Student: The target is the tRNA threonylcarbamoyladenosine biosynthesis protein TsaE from Gemmatimonadota: MTEGELRDWGRRFGRSAHAPLLVTIAGELGAGKTTLVQALCAGYGVTEEVTSPTFALVHEYQAPRSPVHHLDLYRLERPDQLDEIGWDELVSARAVVLVEWPERAGDRLPAGHVTLSLQHLPDDPGRRLLYAGWHP

The starting nanobody, numbered sequentially along its chain, is: QVQLVETGGGLVQAGGSLRLSCAASGNISSINEFGWFRQAPGKQRELVAAINSGGRTYYADSVKGRFTISRDNTKGSVYLQMNSLKPEDTAVYYCAAHTLDEDGDHDIYWGRGTQVTVSS

Predicted structure:
């Protein structure tokens, strides 16, 4: 999957998404996680700039069908810090919730979410492997 | 790969103002986001303000309306204008930079900190 194909996939996913929805985005460093989030948000109707909230941990965007909560847990040191950002309310909201670096949440991820994972292809630096699944 | 040096801290009376500066050196083109954090004695380090490369800002509720973060992307500098200072603002203030390099590696770099003391 090229960067252009990843963007197209993300836009289509976003167009078909309905709140409430929790989506985790995992992958190797530089695998295109932010590009995928930007495309998904664009497909869902977000028109404002979409950037990863590495220090602030949470950005909220407006969209016609619901808000989008965009989380980046890269700097999270302990899962109990999630309480300070209102994690339980965010992940159960009537919104599309997008979580980068979901592994930092540990056991705090709710059941019933979409898992997106990006990997580099070993012999093709211009391509990604996107894995999409459901986590019951 | 990035070094951060804070300046502008000091002693000031309540109601006063200070302007903190943070100069980045090294691979400044890789800097995606700057933040100002603070740590008072016996407290955890907390985010005060952040600004990304596109100019989007965040402020902690305790400083909103009193502090202003800004950046100069060309110089790799970030600033914190602190107005209407209160004794509760007394802390060591740390500049932080989040980098994303061309290999996609994320790193967070920290300055040494600068002391801000607000006396009543």
């Amino acid at each position: 999957m090229t960067e252009g194909e990843l963007r197209d996939w993300g836009r289509r996913f976003g167009r078909s998404a309905h709140a409430p929805l929790l989506v985790t985005i995992a992958g190797e460093l530089g695998a295109g996680k932010t590009t995928l989030v930007q495309a998904l948000c664009a497909g869902y109707g977000v028109t404002e700039e979409v950037t990863s909230p590495t220090f602030a941990l949470v950005h909220e965007y407006q969209a016609p069908r619901s808000p989008v909560h965009h989380l980046d847990l890269y700097r999270l040191e302990r899962p109990d810090q999630l309480d300070e950002i209102g994690w339980d309310e965010l992940v159960s909201a009537r919104a599309v919730v997008l979580v980068e670096w979901p592994e930092r949440a540990g056991d705090r991820l709710p059941a019933g979410h979409v898992t997106l994972s990006l990997q580099h292809l070993p012999d093709d630096p211009g391509r990604r492997l996107l894995y999409a699944g459901w986590h019951p | 790969q990035v070094q951060l040096v804070e300046t502008g801290g000091g002693l000031v009376q309540a109601g006063g103002s200070l302007r903190l500066s943070c100069a980045a050196s090294g691979n400044i083109s890789s800097i995606n986001e700057f933040g100002w954090f603070r740590q008072a004695p016996g407290k955890q380090r907390e985010l005060v303000a952040a600004i990304n490369s596109g100019g989007r800002t965040y402020y902690a509720d305790s400083v909103k309306g009193r502090f202003t973060i800004s950046r100069d992307n060309t110089k790799g500098s970030v600033y914190l204008q602190m107005n209407s200072l209160k004794p509760e603002d007394t802390a060591v203030y740390y500049c932080a930079a989040h980098t994303l390099d061309e290999d996609g590696d994320h790193d967070i770099y920290w300055g040494r900190g600068t002391q801000v003391t607000v006396s009543s």

Tutor: Every structure here, and every gain, loss or tie, is a computational estimate rather than a measurement.

Student: What does p.His98Ala do? This CDR3 histidine rests against the target's Thr54 and Phe55.

Tutor: Predicted binding is stronger, so the mutation is kept. Alanine still touches both residues, and hydrogen bonds appear elsewhere: binder Glu33 to the backbone of target Ala56, binder Ser53 to target Glu49, and binder His106 to target Thr54. A smaller side chain probably lets the surrounding loops settle closer.

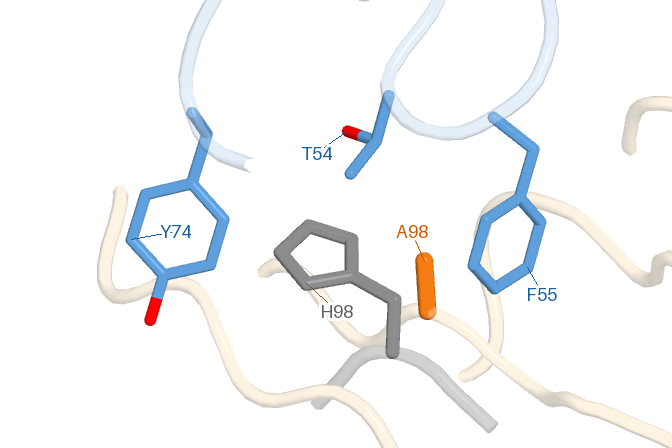
Position 98 in p.His98Ala, with the old side chain gray, the new one orange, and target Thr54, Phe55 and Tyr74 blue. In every panel, a dashed line is a polar contact in that particular model; some don't hold up in repeat predictions, and the text doesn't count them.

Student: And p.Asp107Glu, in CDR3, where the aspartate only grazes target Tyr74?

Tutor: The prediction is essentially unchanged, and Asp107 stays. Glutamate finds no lasting contact, so lengthening this side chain while keeping its charge seems to add nothing.

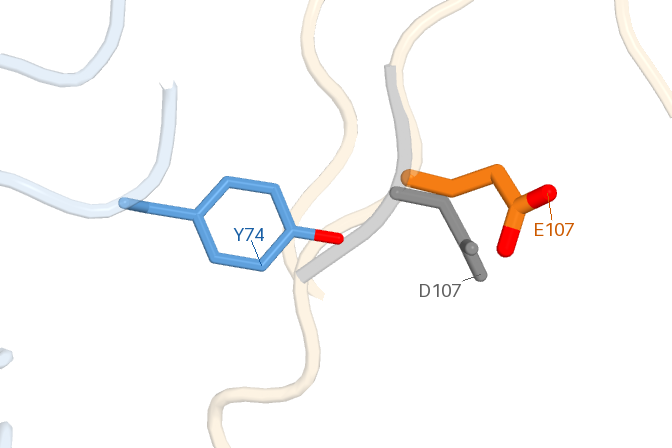
The p.Asp107Glu site beside target Tyr74.

Student: In CDR2, the backbone of Gly54 hydrogen-bonds to target Glu49. How does p.Gly54Asn fare?

Tutor: It comes out level with the best design so far and is not adopted. Asparagine leans against Glu49, but the backbone bond goes, as does the one from binder Ser53. The new contact may roughly offset those losses.

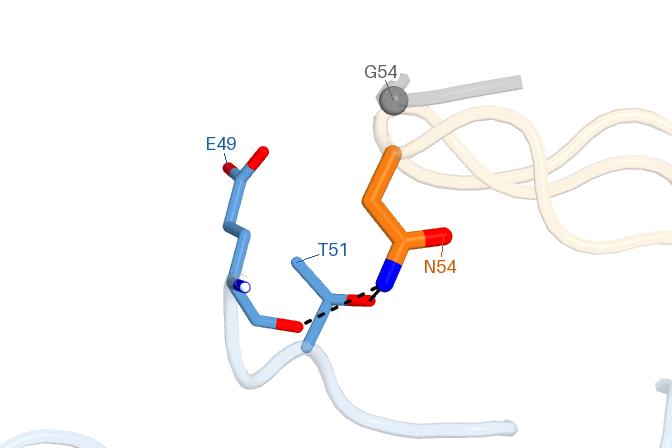
A view of p.Gly54Asn with target Glu49 and Thr51.

Student: Asp105, in CDR3, touches target Leu29 and hydrogen-bonds to the backbone of target Gly30. What about p.Asp105Gln?

Tutor: The model sees little difference, so aspartate remains. Glutamine keeps the Leu29 contact without the hydrogen bond, suggesting that neither that bond nor the negative charge matters much.

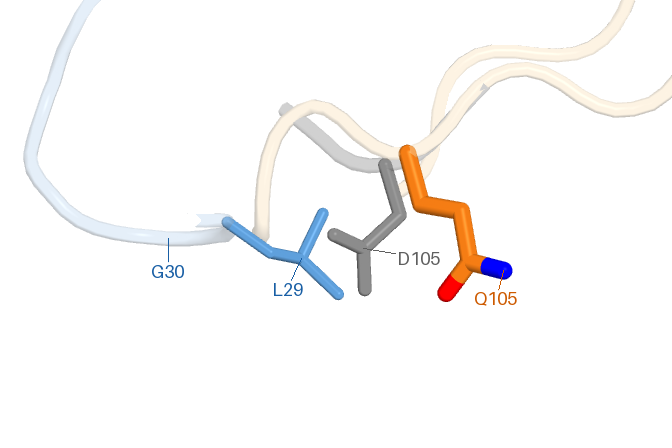
The p.Asp105Gln mutation near target Leu29 and Gly30.

Student: Gly35, in CDR1, just brushes target Phe55. What happens with p.Gly35Leu?

Tutor: The variant is far less likely to bind, by the model, and is dropped. No reliable bound arrangement emerges, so there are no new contacts to read. My inference is that leucine takes up room the Phe55 ring needs.

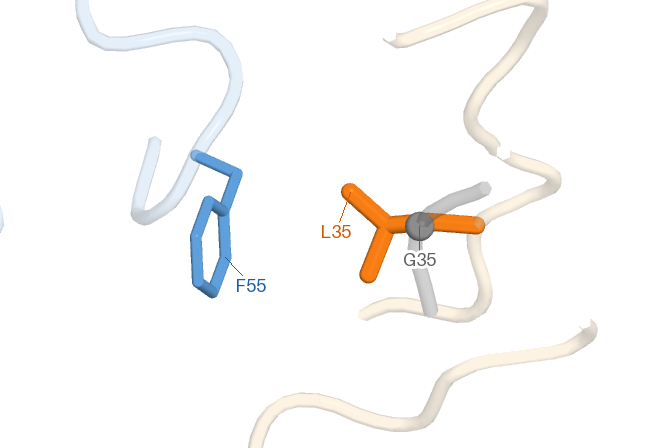
The site of p.Gly35Leu with target Phe55.

Student: Suppose p.Gly54Leu comes with p.Ile108Thr. Gly54 has its backbone bond to target Glu49, and Ile108, in CDR3, lies against target Thr54, Phe55 and Tyr74.

Tutor: The pair comes out behind in the prediction, and neither is kept. Leucine rests on Glu49, while threonine touches Phe55 and hydrogen-bonds to target Arg75 but leaves Thr54 and Tyr74. The nanobody shifts, gaining some packing elsewhere but losing hydrogen bonds from its Glu33 and Ser53 and the contact between its Phe37 and Arg75. Reduced hydrophobic cover at 108 is a plausible cause, though the two mutations cannot be separated.

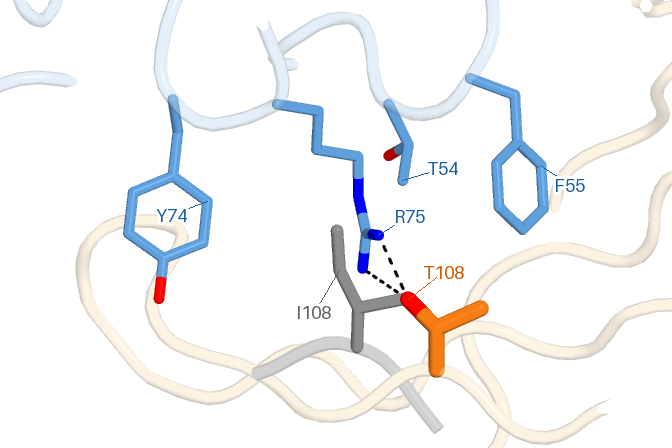
The p.Ile108Thr mutation among target Thr54, Phe55, Tyr74 and Arg75.

Student: Back at Ala98, which touches target Thr54 and Phe55, what does p.Ala98Ile do?

Tutor: It is predicted to diminish binding, so alanine stays. Isoleucine touches the same residues, but binder Glu33 loses its bonds to the backbone of target Thr54 and Ala56, catching the Thr54 side chain instead. Binder Ser53 also lets go of target Glu49. Since histidine trails alanine too, bulk here probably disturbs the neighboring hydrogen bonds.

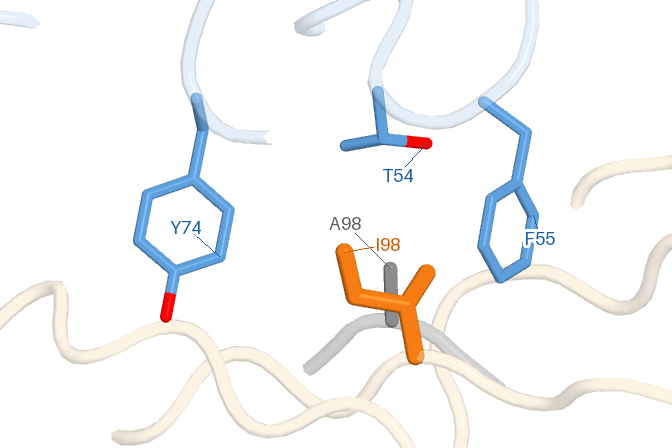
A close-up of p.Ala98Ile with target Thr54, Phe55 and Tyr74.

Student: How about p.Glu33Tyr with p.Arg56Lys? Glu33, in CDR1, touches target Phe55 and hydrogen-bonds to the backbone of Thr54, Phe55 and Ala56. Arg56, in CDR2, forms a salt bridge with target Glu48, lies against His59 and bonds to the backbone of Glu60.

Tutor: Predicted binding is much weaker, with no trustworthy complex, and both are discarded. Tyrosine cannot mimic a carboxylate accepting hydrogen bonds from a run of backbone amides. Lysine keeps the charge but lacks arginine's broad bonding group. Either or both could be responsible.

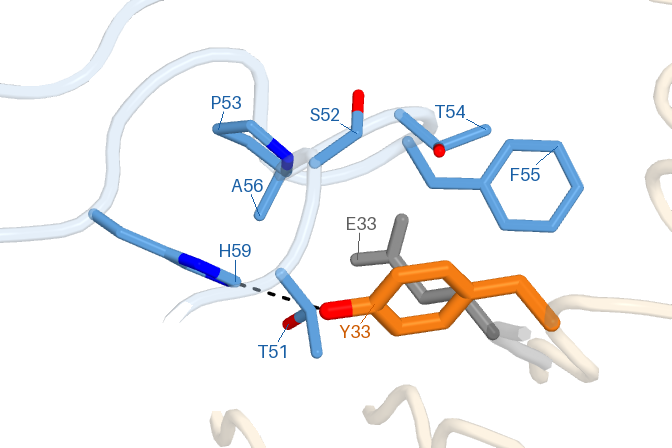
The site of p.Glu33Tyr beside the target's Thr51 to Ala56 stretch and His59.

Student: Asp107 makes only faint contact with target Tyr74. What comes of p.Asp107Tyr?

Tutor: That variant is less likely to bind, by the model, and is set aside. Tyrosine gains no stable contact, and neighboring binder His106 loses its hold on target Thr54. Given that glutamate is tolerated, the ring or the missing charge may alter the loop's shape.

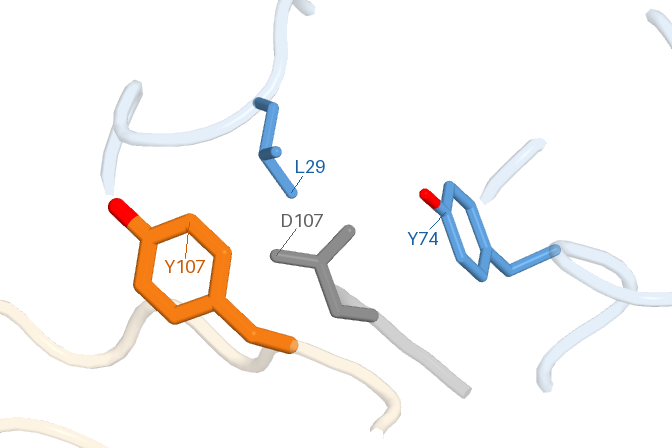
The p.Asp107Tyr mutation with target Leu29 and Tyr74.

Student: What if p.Gly35Leu is combined with p.Gly104Asn? Gly35 skims target Phe55, and Gly104, in CDR3, skims target Leu29 and Gly30.

Tutor: This pair falls far behind in the prediction, yields no dependable placement and is not kept. Leu35 does that by itself, so we learn little about Asn104.

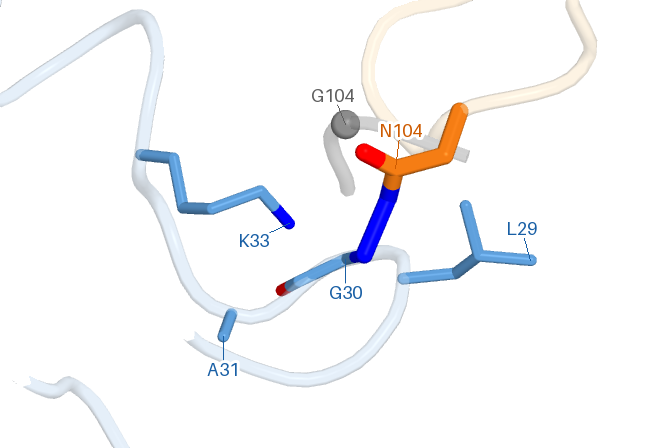
The site of p.Gly104Asn near target Leu29, Gly30, Ala31 and Lys33.

Student: Asn32, in CDR1, hydrogen-bonds to the backbone of target Ser52. How does p.Asn32Tyr do?

Tutor: It is predicted to boost binding and joins Ala98 in the best design so far. Tyrosine lies across target Ser52 and Thr54 and hydrogen-bonds to Thr54. Binder Glu33 gains contact with target Pro53, although binder His106 loses a bond to target Asp72. The ring likely helps by covering more of this loop while still offering a polar group.

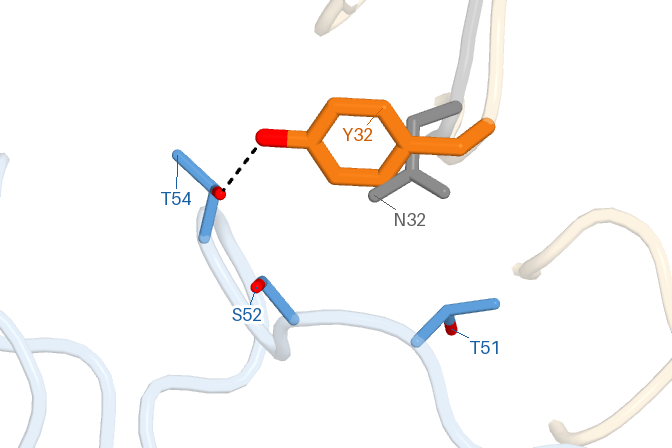
A view of p.Asn32Tyr with target Thr51, Ser52 and Thr54.

Student: On that background, what about p.Gly35Trp, at the glycine lightly touching target Phe55?

Tutor: By the model, binding becomes far less likely, so glycine stays. No convincing complex forms. As with leucine, crowding of Phe55 is a reasonable guess.

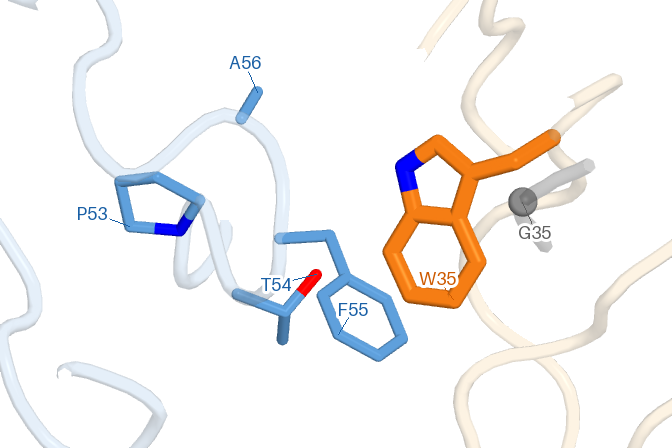
The site of p.Gly35Trp with target Pro53, Thr54, Phe55 and Ala56.

Student: His106, in CDR3, now rests against target Tyr74. What does p.His106Gln change?

Tutor: Predicted binding holds about steady, and histidine is retained. Glutamine keeps the Tyr74 contact and hydrogen-bonds to target Thr54, Asp72 and Trp101, while its backbone bonds to Tyr74. The contacts don't explain the tie, though polar groups must shed water to pair up, which can cancel the benefit.

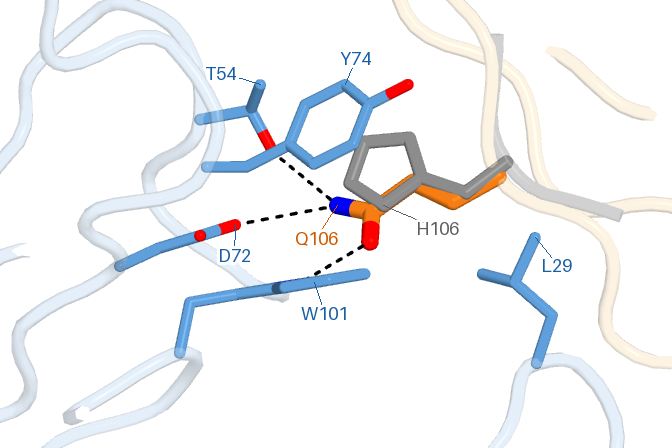
The p.His106Gln mutation among target Leu29, Thr54, Asp72, Tyr74 and Trp101.

Student: And p.Ser53Tyr, in CDR2, where serine hydrogen-bonds to target Glu49?

Tutor: Predicted binding is weaker, so serine stays. Tyrosine hardly reaches Glu49. That bond also disappears with p.Gly54Asn at no net cost, so the trouble may be losing it to a bulky ring that offers nothing in return.

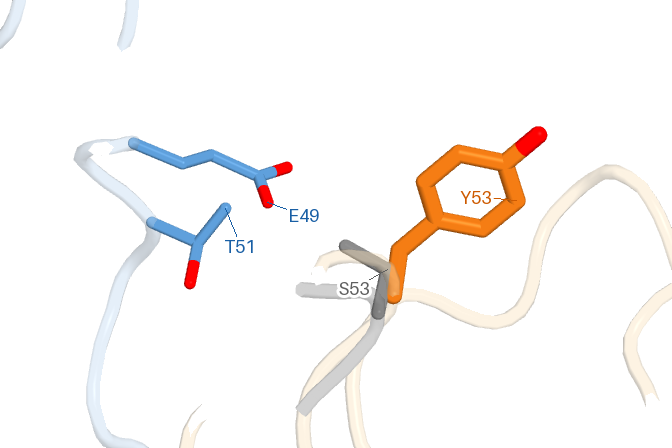
A close-up of p.Ser53Tyr with target Glu49 and Thr51.

Student: What about p.Tyr58Asp with p.Asp105Lys? Tyr58, in CDR2, sits against target Ala56, and Asp105 by now only brushes target Leu29.

Tutor: Together they come out ahead in the prediction, and both are carried forward. Asp58 keeps the Ala56 contact and adds a hydrogen bond to target His59, a suitable partner for a carboxylate. Lys105 remains at the fringe of Leu29. The new bond is an appealing explanation, but neither mutation appears alone, and the charge reversal at 105 could contribute.

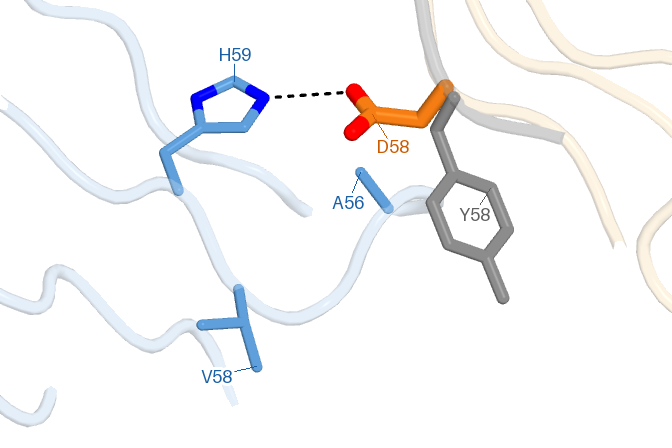
The p.Tyr58Asp mutation beside target Ala56, Val58 and His59.

Student: With those in place, how does p.Gly35Phe fare, where glycine has its slight contact with target Phe55?

Tutor: It is predicted to diminish binding sharply, gives no credible docking and is rejected. Leucine, tryptophan and phenylalanine all behave alike here, which suggests that the space left by glycine is useful.

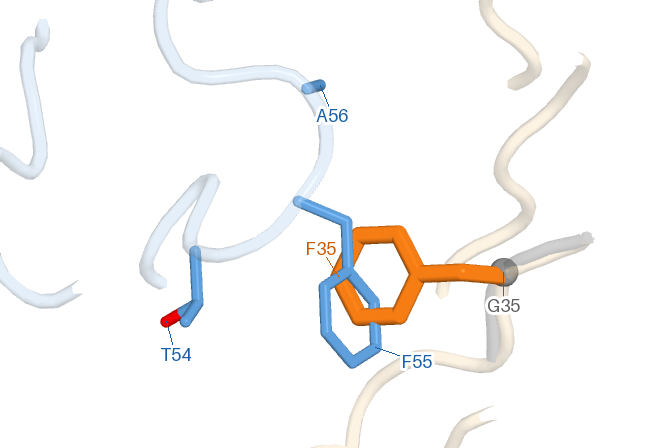
The p.Gly35Phe variant laid onto the earlier design's pose, with target Thr54, Phe55 and Ala56.

Student: Which design is best overall?

Tutor: The one carrying p.Asn32Tyr, p.Tyr58Asp, p.His98Ala and p.Asp105Lys. Its predicted binding is much stronger than the starting design's, and its interface is modelled with confidence.

Its sequence is: QVQLVETGGGLVQAGGSLRLSCAASGNISSIYEFGWFRQAPGKQRELVAAINSGGRTDYADSVKGRFTISRDNTKGSVYLQMNSLKPEDTAVYYCAAATLDEDGKHDIYWGRGTQVTVSS

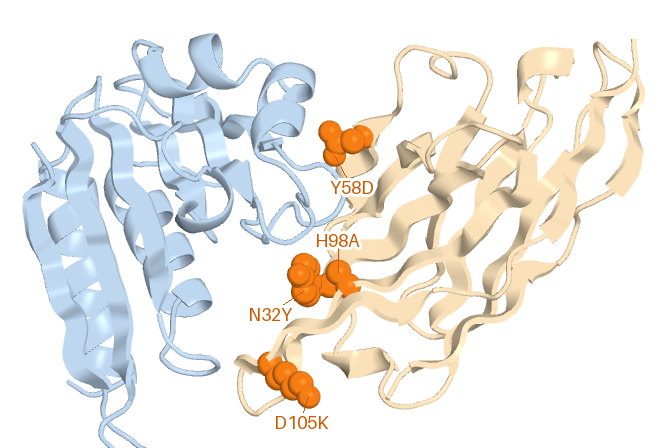
The whole final complex, with the target pale blue, the binder pale orange and the side chains that differ from the start as orange spheres.

Student: So what does this target want from a binder?

Tutor: The predictions favor a hydrophobic cradle for target Phe55, built from the binder's framework residues Phe37 and Leu47 with Ala96, Ala98 and Ile108 in CDR3. Room appears to matter, with glycine at 35 and a small side chain at 98. Alongside, the binder's Glu33 carboxylate holds the target backbone from Thr54 to Ala56, and its Tyr32 ring covers target Ser52 and Thr54.

CDR2 supplies polar partners: Asn52 for target Thr51, Ser53 and the Gly54 backbone for target Glu49, Arg56 for target Glu48 and Glu60, and Asp58 for target His59. Support for Glu33, Arg56, Asp58 and Ile108 rests on contacts and paired mutations, so their individual importance is less certain.

Binder positions 105 to 107 accept the polar replacements tried. What the predictions disfavor is bulk at 35 above all, larger side chains at 98, and tyrosine at 53 or 107.